Interviewer: The target is Pathogenesis-related leaf protein 4-like, from Pentapetalae.

Target sequence: MDILKTTFIVFVVLAMAHSSLAQNTPKDIVIVHNKARAEVGVPLPPLKWNDTLASYAHDYATTKLAECKLVHSDGPYGENLAMGYGEFSAVDAVNLWVGEKPNYEYATNSCKSGMCGHYTQVVWRNTLQVGCARLKCQNGEAWFVSCNYYPPGNYIGERPY

Starting binder: MEELKLDKNEKGEQILEFEGKTYVLIMISSAKNVAENKTESVYYAKDSKGNVALEVFIETFKNGEIKVRAKEADELFEELFKKQ

Modelled complex:
Amino acid sequence: MDILKTTFIVFVVLAMAHSSLAQNTPKDIVIVHNKARAEVGVPLPPLKWNDTLASYAHDYATTKLAECKLVHSDGPYGENLAMGYGEFSAVDAVNLWVGEKPNYEYATNSCKSGMCGHYTQVVWRNTLQVGCARLKCQNGEAWFVSCNYYPPGNYIGERPY
Amino acid sequence: MEELKLDKNEKGEQILEFEGKTYVLIMISSAKNVAENKTESVYYAKDSKGNVALEVFIETFKNGEIKVRAKEADELFEELFKKQ
Repeated sequence: MDILKTTFIVFVVLAMAHSSLAQNTPKDIVIVHNKARAEVGVPLPPLKWNDTLASYAHDYATTKLAECKLVHSDGPYGENLAMGYGEFSAVDAVNLWVGEKPNYEYATNSCKSGMCGHYTQVVWRNTLQVGCARLKCQNGEAWFVSCNYYPPGNYIGERPY
Repeated sequence: MEELKLDKNEKGEQILEFEGKTYVLIMISSAKNVAENKTESVYYAKDSKGNVALEVFIETFKNGEIKVRAKEADELFEELFKKQ
């Protein structure tokens, strides 16, 4: 095996490892939010990361790790919560939320199956900022993911866009 | 979606009674509606053998009203939450 083939294999492995490790960064989280926002069929402002929202999410999630139960905070922000096992990433949480898209019926502004409220917050037009935290629960098997949004979305009766 | 009943077991775990079967519910996601203080929560439901059998949707309203819906877990959902 010549040095050129070895360099290629290492580059592919590093690229894959980087992609796997990069599923939890602010950049990764913003990218997957903005992909969903770009796909609604009308222009939406892209979300920007906000460190104050991320710190809020972190501090709140830290108080929940003993029980590892998804209880909403009592703050002024929009909030999506998720829990998962194994290598449950922040991007996995966002994909779980965006996975509600097929349930949402825009023409009637209704949820035709399952739930839609995680998706509608992700694509909420007037929401401009997001901040998230991903922390391991004390049981060691689950990850607690919290994202907070400002301005909040999901006003009952309003279309997300 | 008929005769869905929420309760708690002796361990304090949330359970769902449906068609003579008991399921333990584990919340996996929740979304907040700020203006109405409504939450929309998604759970997986384990049957008595520990298998992930249902996806359960609960809306909790500020006035104390609760709406519960369920569907059979599909293969992708089962894989995400099965005990390894």

Designer: All structures and binding outcomes here are computed predictions, and none comes from an assay.

Interviewer: The binder's Met27, on its third strand, rests against the target's Leu70. If I introduce M27I, does binding go down?

Designer: Yes, it is predicted to drop, so the starting design remains the reference, our best so far. The variant has no reliable placement on the target. Isoleucine is hydrophobic too, but shorter and branched near the backbone, so it may not reach Leu70 as flexible methionine does.

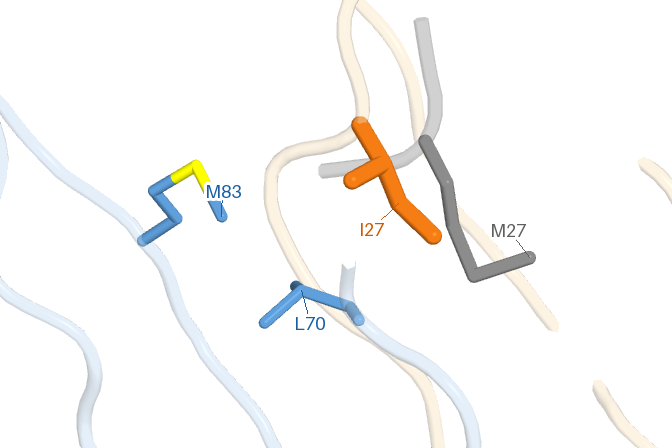
M27I beside the target's Leu70 and Met83, with the old side chain gray, the new one orange and target residues blue. Here and below, any dashes link polar atoms that lie close in one sampled model; the text follows the consensus of the predictions, so the two can differ.

Interviewer: Arg69, on the binder's sixth strand, hydrogen-bonds to the backbone of the target's Gly114. Does R69Y leave affinity intact?

Designer: No, predicted affinity drops, and we keep arginine. The binding arrangement becomes uncertain. Arginine's long, flexible hydrogen-bond donor suits an exposed backbone carbonyl, which a stiff tyrosine probably cannot meet in the same way.

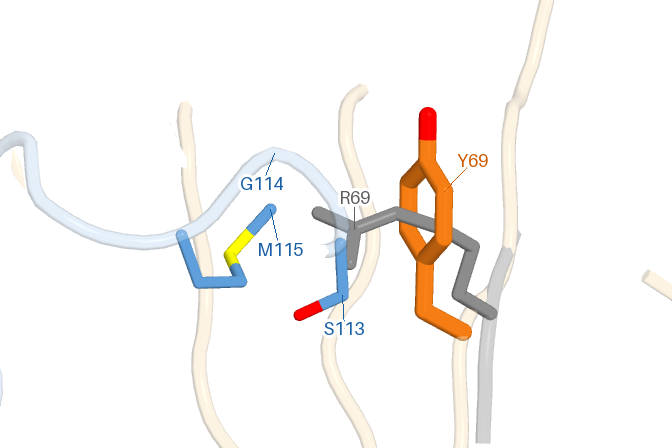
R69Y with the target's Ser113, Gly114 and Met115.

Interviewer: On the binder's fourth strand, Ser41 grazes the target's Met115 and Val42 packs against it. S41N with V42A would impair recognition. True?

Designer: True, recognition is predicted to suffer, and the reference stands. No dependable complex emerges. Alanine may leave Met115 with less hydrophobic cover, but I cannot separate that from the effect of asparagine.

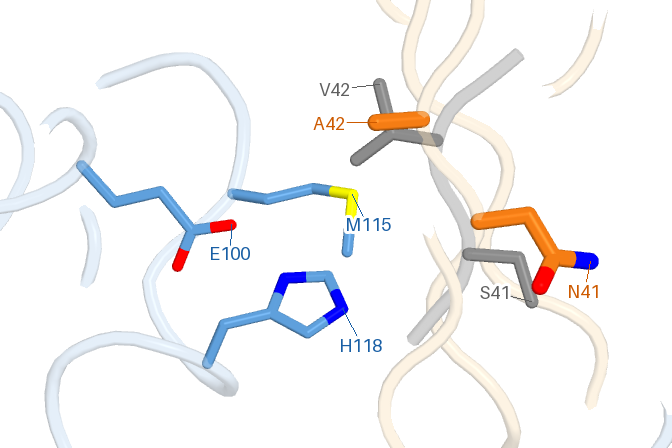
S41N and V42A with the target's Glu100, Met115 and His118.

Interviewer: The binder's Ala31, on the third strand, lies against the target's Gly117 and His118, and its backbone hydrogen-bonds to His72 and His118. Asn33, in the following loop, touches the target's Asn154. Evaluate the effect of A31T with N33T.

Designer: Predicted affinity increases greatly, making this the new reference. Thr31 keeps alanine's contacts and adds hydrogen bonds to the target's Asn80 and the backbone of Glu79. Thr33 touches Ile156 as well as Asn154. Threonine offers both a hydroxyl and a methyl in little space, which plausibly suits these sites, though the gain belongs to the pair.

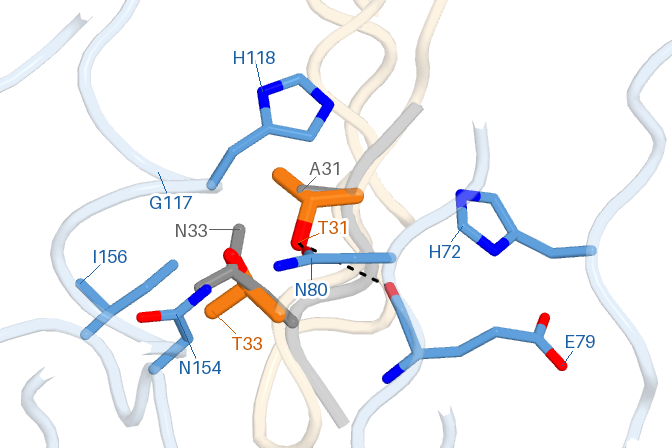
A31T and N33T with the target's His72, Glu79, Asn80, His118, Asn154 and Ile156.

Interviewer: Ala35, in that binder loop, leans on the target's Tyr155, while Ser41 only brushes Met115. Suppose A35E and S41D were introduced. What would happen to binding?

Designer: It would likely improve, and both mutations carry forward. Glu35 still leans on Tyr155, and Asp41 hardly meets Met115. The binder's Lys32 gains a backbone hydrogen bond to the target's Asn154 but loses contacts with Gly75 and Glu79. These shifts don't clearly explain the gain.

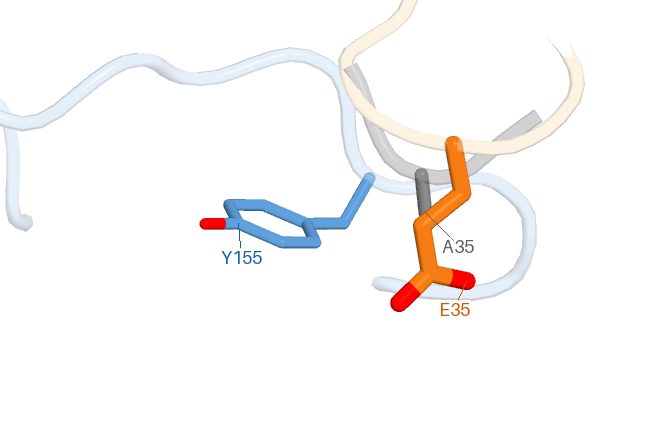
A35E beside the target's Tyr155.

Interviewer: Ser29, on the binder's third strand, sits against the target's His118. If I introduce S29K, does binding go down?

Designer: Yes, the predicted drop is large, so serine stays. The variant finds no convincing position. A long, charged lysine probably cannot fit where this strand runs so close to the target.

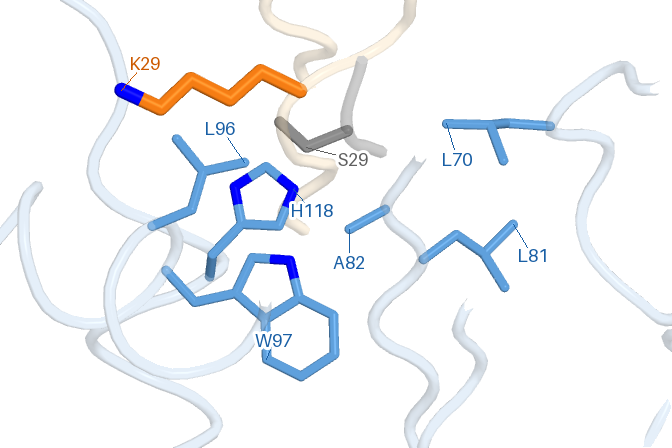
S29K laid onto the earlier design's pose, with the target's Leu81, Ala82, Trp97 and His118.

Interviewer: The binder's Lys32 packs against the target's His72 and hydrogen-bonds to the Ser73 backbone, while its own backbone bonds to Asn154. Does K32M leave affinity intact?

Designer: No, computed affinity drops, and lysine is retained. Met32 still lies against His72, but those hydrogen bonds disappear. Methionine mimics lysine's hydrocarbon stem without its amino tip, so this target loop seems to want a donor as well as packing.

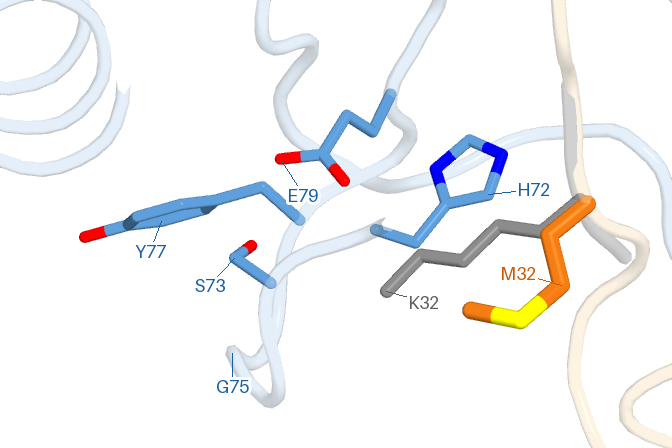
K32M with the target's His72, Ser73, Gly75, Tyr77 and Glu79.

Interviewer: The binder's Met27 contacts the target's Leu70, and Tyr44, on the fourth strand, now just skims the target's Tyr85. M27Y with Y44W would impair recognition. True?

Designer: True, it is predicted to be severely impaired, and neither is kept. There is no trustworthy complex to inspect. Both side chains grow bulkier, so crowding is plausible, but either could be responsible.

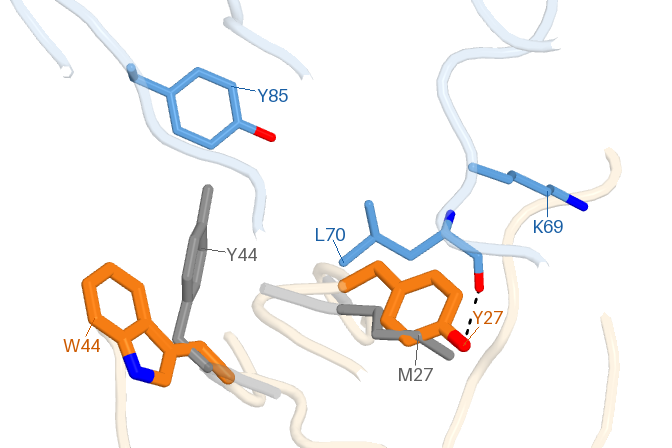
M27Y and Y44W with the target's Lys69, Leu70 and Tyr85.

Interviewer: Ala45, on the binder's fourth strand, has no consistent contact with the target. Evaluate the effect of A45G.

Designer: Predicted affinity increases, and Gly45 joins the reference. It makes no steady contact either, although the binder's Thr39 now settles against the target's His72. Glycine might let the strand adjust, but the contacts leave the cause unclear.

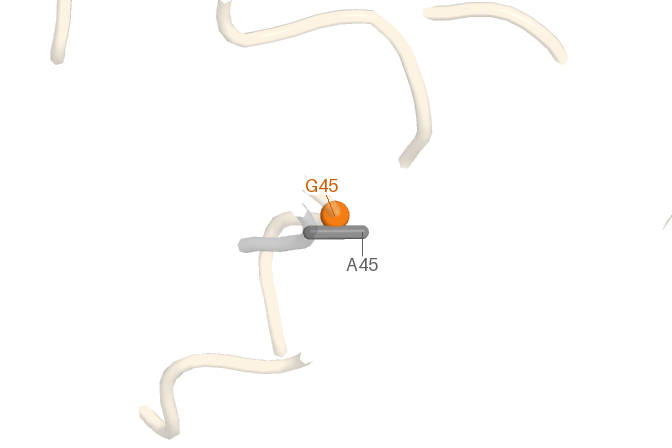
A45G, with no target residue close enough to be drawn.

Interviewer: Lys71, on the binder's sixth strand, also lacks a lasting target contact. Suppose K71R were introduced. What would happen?

Designer: Probably little change in binding, so the reference stays. Arg71 only brushes the target's Asn103, Ser113 and Gly114. It preserves the positive charge, and such glancing contacts apparently add little.

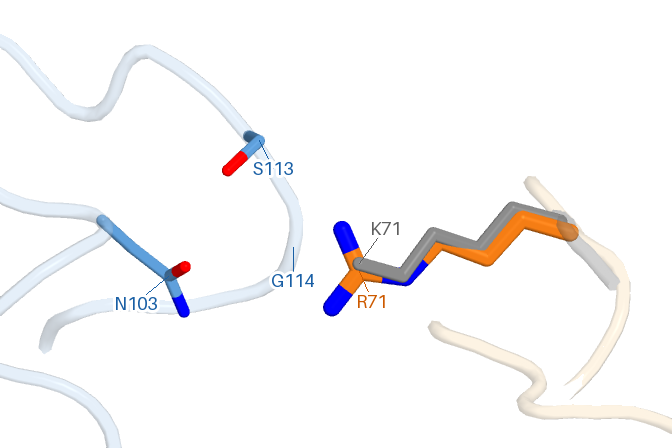
K71R with the target's Asn103, Ser113 and Gly114.

Interviewer: Leu80, in the binder's helix, lightly touches the target's Leu96. If I introduce L80M, does binding go down?

Designer: No, it holds steady in the prediction, and we keep leucine. Met80 touches Leu96 just as lightly, suggesting that either hydrophobic side chain will do at this edge.

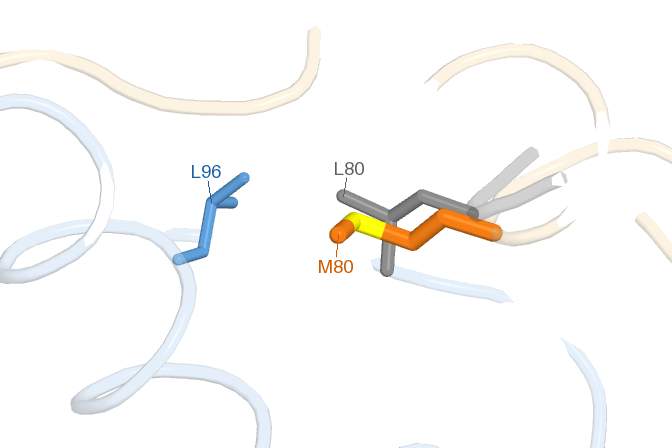
L80M beside the target's Leu96.

Interviewer: The binder's Thr31 hydrogen-bonds to the target's Glu79, Asn80, His72 and His118, and Thr33 rests on the target's Ile156. Does T31N with T33N leave affinity intact?

Designer: No, predicted affinity falls sharply, so both threonines stay. The variant cannot be placed with confidence. Asparagine can hydrogen-bond, but its larger amide may not fit threonine's niche at 31. Position 33 also reverts to its starting residue, so the loss cannot be assigned to either alone.

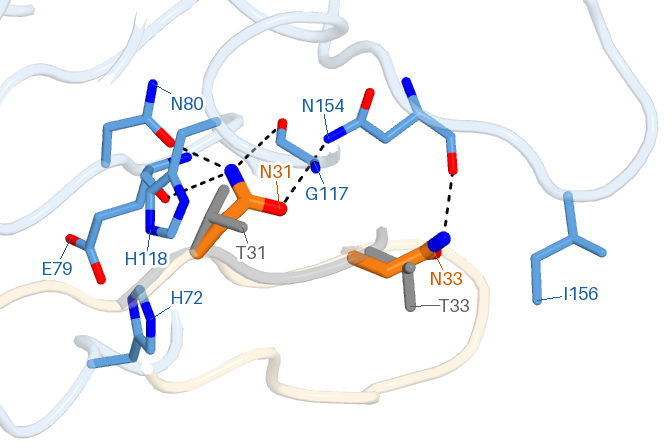
T31N and T33N with the target's Glu79, Asn80, His118, Asn154 and Ile156.

Interviewer: Take Thr31 again, along with Glu40 on the binder's fourth strand, which packs against the target's Met115 and hydrogen-bonds to the Gly117 backbone. T31V with E40D would impair recognition. True?

Designer: True, the predicted impairment is large, and the reference is unchanged. Val31 keeps the packing and the backbone bonds to the target's histidines, but without a hydroxyl it loses the bonds to Glu79 and Asn80. The shorter Asp40 still touches Met115 but no longer bonds to Gly117. Lost hydrogen bonding is the likely cause, with each mutation's share unknown.

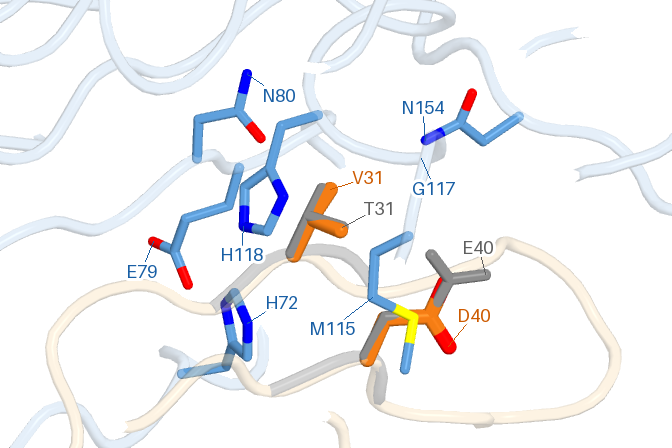
T31V and E40D with the target's Glu79, Asn80, Met115, Gly117 and His118.

Interviewer: Val34, in the binder's loop, lies against the target's Pro152 and Tyr155. Evaluate the effect of V34A.

Designer: Computed affinity increases, and this becomes the reference. Ala34 gives up Pro152, keeps Tyr155 and forms a backbone-to-backbone hydrogen bond with the target's Asn154. The smaller side chain may let the loops draw together. That apparently outweighs the binder's Glu36 leaving the target's Ile156 and approaching the similarly charged Asp74.

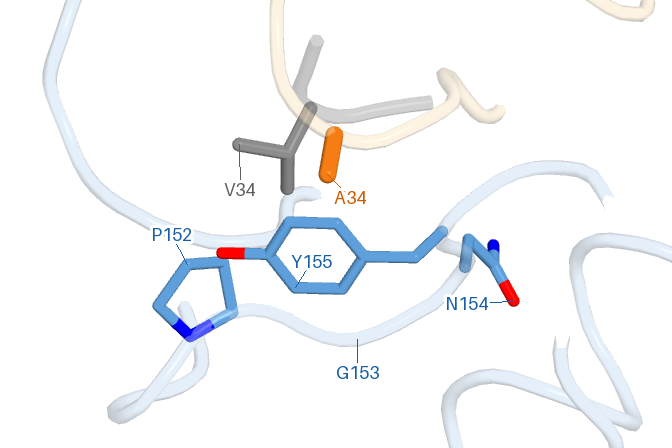
V34A with the target's Pro152, Gly153, Asn154 and Tyr155.

Interviewer: The binder's Arg69 still bonds to the target's Gly114 backbone, and Lys71 has no regular partner. Suppose R69Y and K71R were introduced together. What would happen?

Designer: Binding would probably weaken, so neither is adopted. Arg71 hydrogen-bonds to the target's Ser113, but Tyr69 makes no stable contact, and the binder's Val42 comes off Met115. The earlier single mutations point to losing Arg69 as the likely cause.

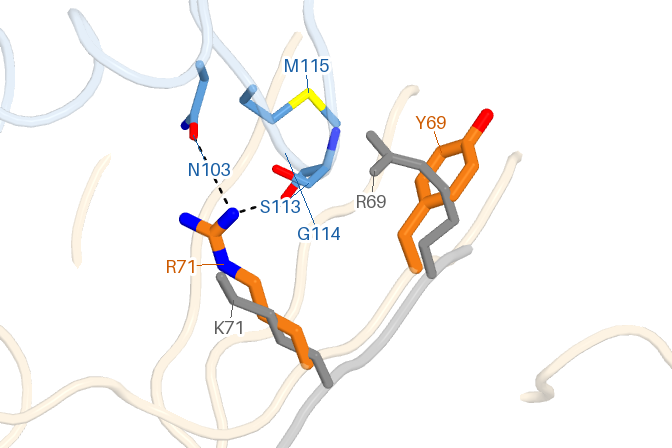
R69Y and K71R with the target's Asn103, Ser113, Gly114 and Met115.

Interviewer: The binder's Lys71 remains unpartnered, and Leu80 grazes the target's Leu96. If I introduce K71R with L80M, does binding go down?

Designer: No, predicted binding holds steady, as it does for each alone, and the reference stands. Arg71 bonds to the target's Ser113, and Met80 still only grazes Leu96. An added hydrogen bond at the rim may be worth little where water competes for it.

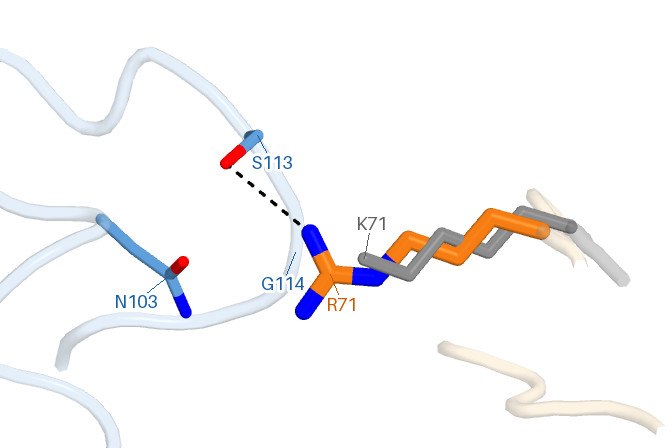
K71R with the target's Asn103, Ser113 and Gly114.

Interviewer: Which design comes out best overall?

Designer: The one carrying A31T, N33T, V34A, A35E, S41D and A45G. It is predicted to bind far better than the start, with a confidently modelled interface.

Final binder: MEELKLDKNEKGEQILEFEGKTYVLIMISSTKTAEENKTEDVYYGKDSKGNVALEVFIETFKNGEIKVRAKEADELFEELFKKQ

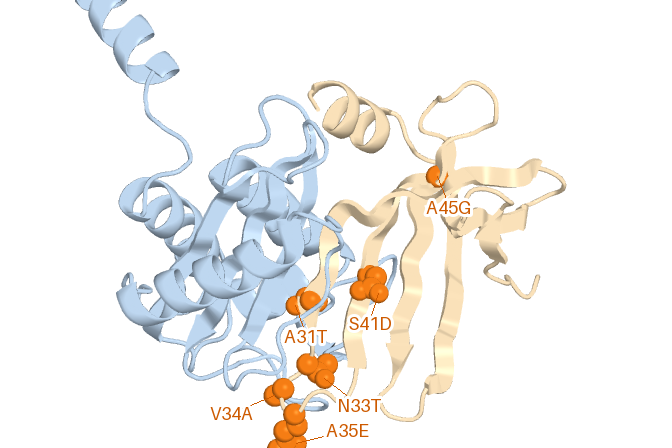
The whole final complex, with the target pale blue, the binder pale orange and side chains that differ from the start as orange spheres.

Interviewer: What does this target want from a binder?

Designer: The predictions favor a strand that pairs with the target's own, through binder Ile28 and Ser30 against target Met83 and Leu81. Along it, they favor flexible methionine at 27 for Leu70, a small residue at 29 beside His118, threonine at 31 for Glu79 and Asn80, and lysine at 32 for the backbone around Ser73. In the next loop, Thr33 and a small Ala34 suit the target's stretch from Asn154 to Ile156.

On the other side, binder Glu40, Val42, Phe57 and Glu59 surround the target's Met115, while Arg69 bonds to Gly114. Binder positions 71 and 80 tolerate the conservative mutations tried, and the predicted gains involving 35, 41 and 45 remain unexplained.

The predictions argue against isoleucine at 27, a long charged residue at 29, and removing the donor at 32 or the arginine at 69. With less certainty, because these come from paired mutations, they also discourage larger aromatics at 27 and 44, shortening 40 or 42, and replacing either threonine at 31 or 33.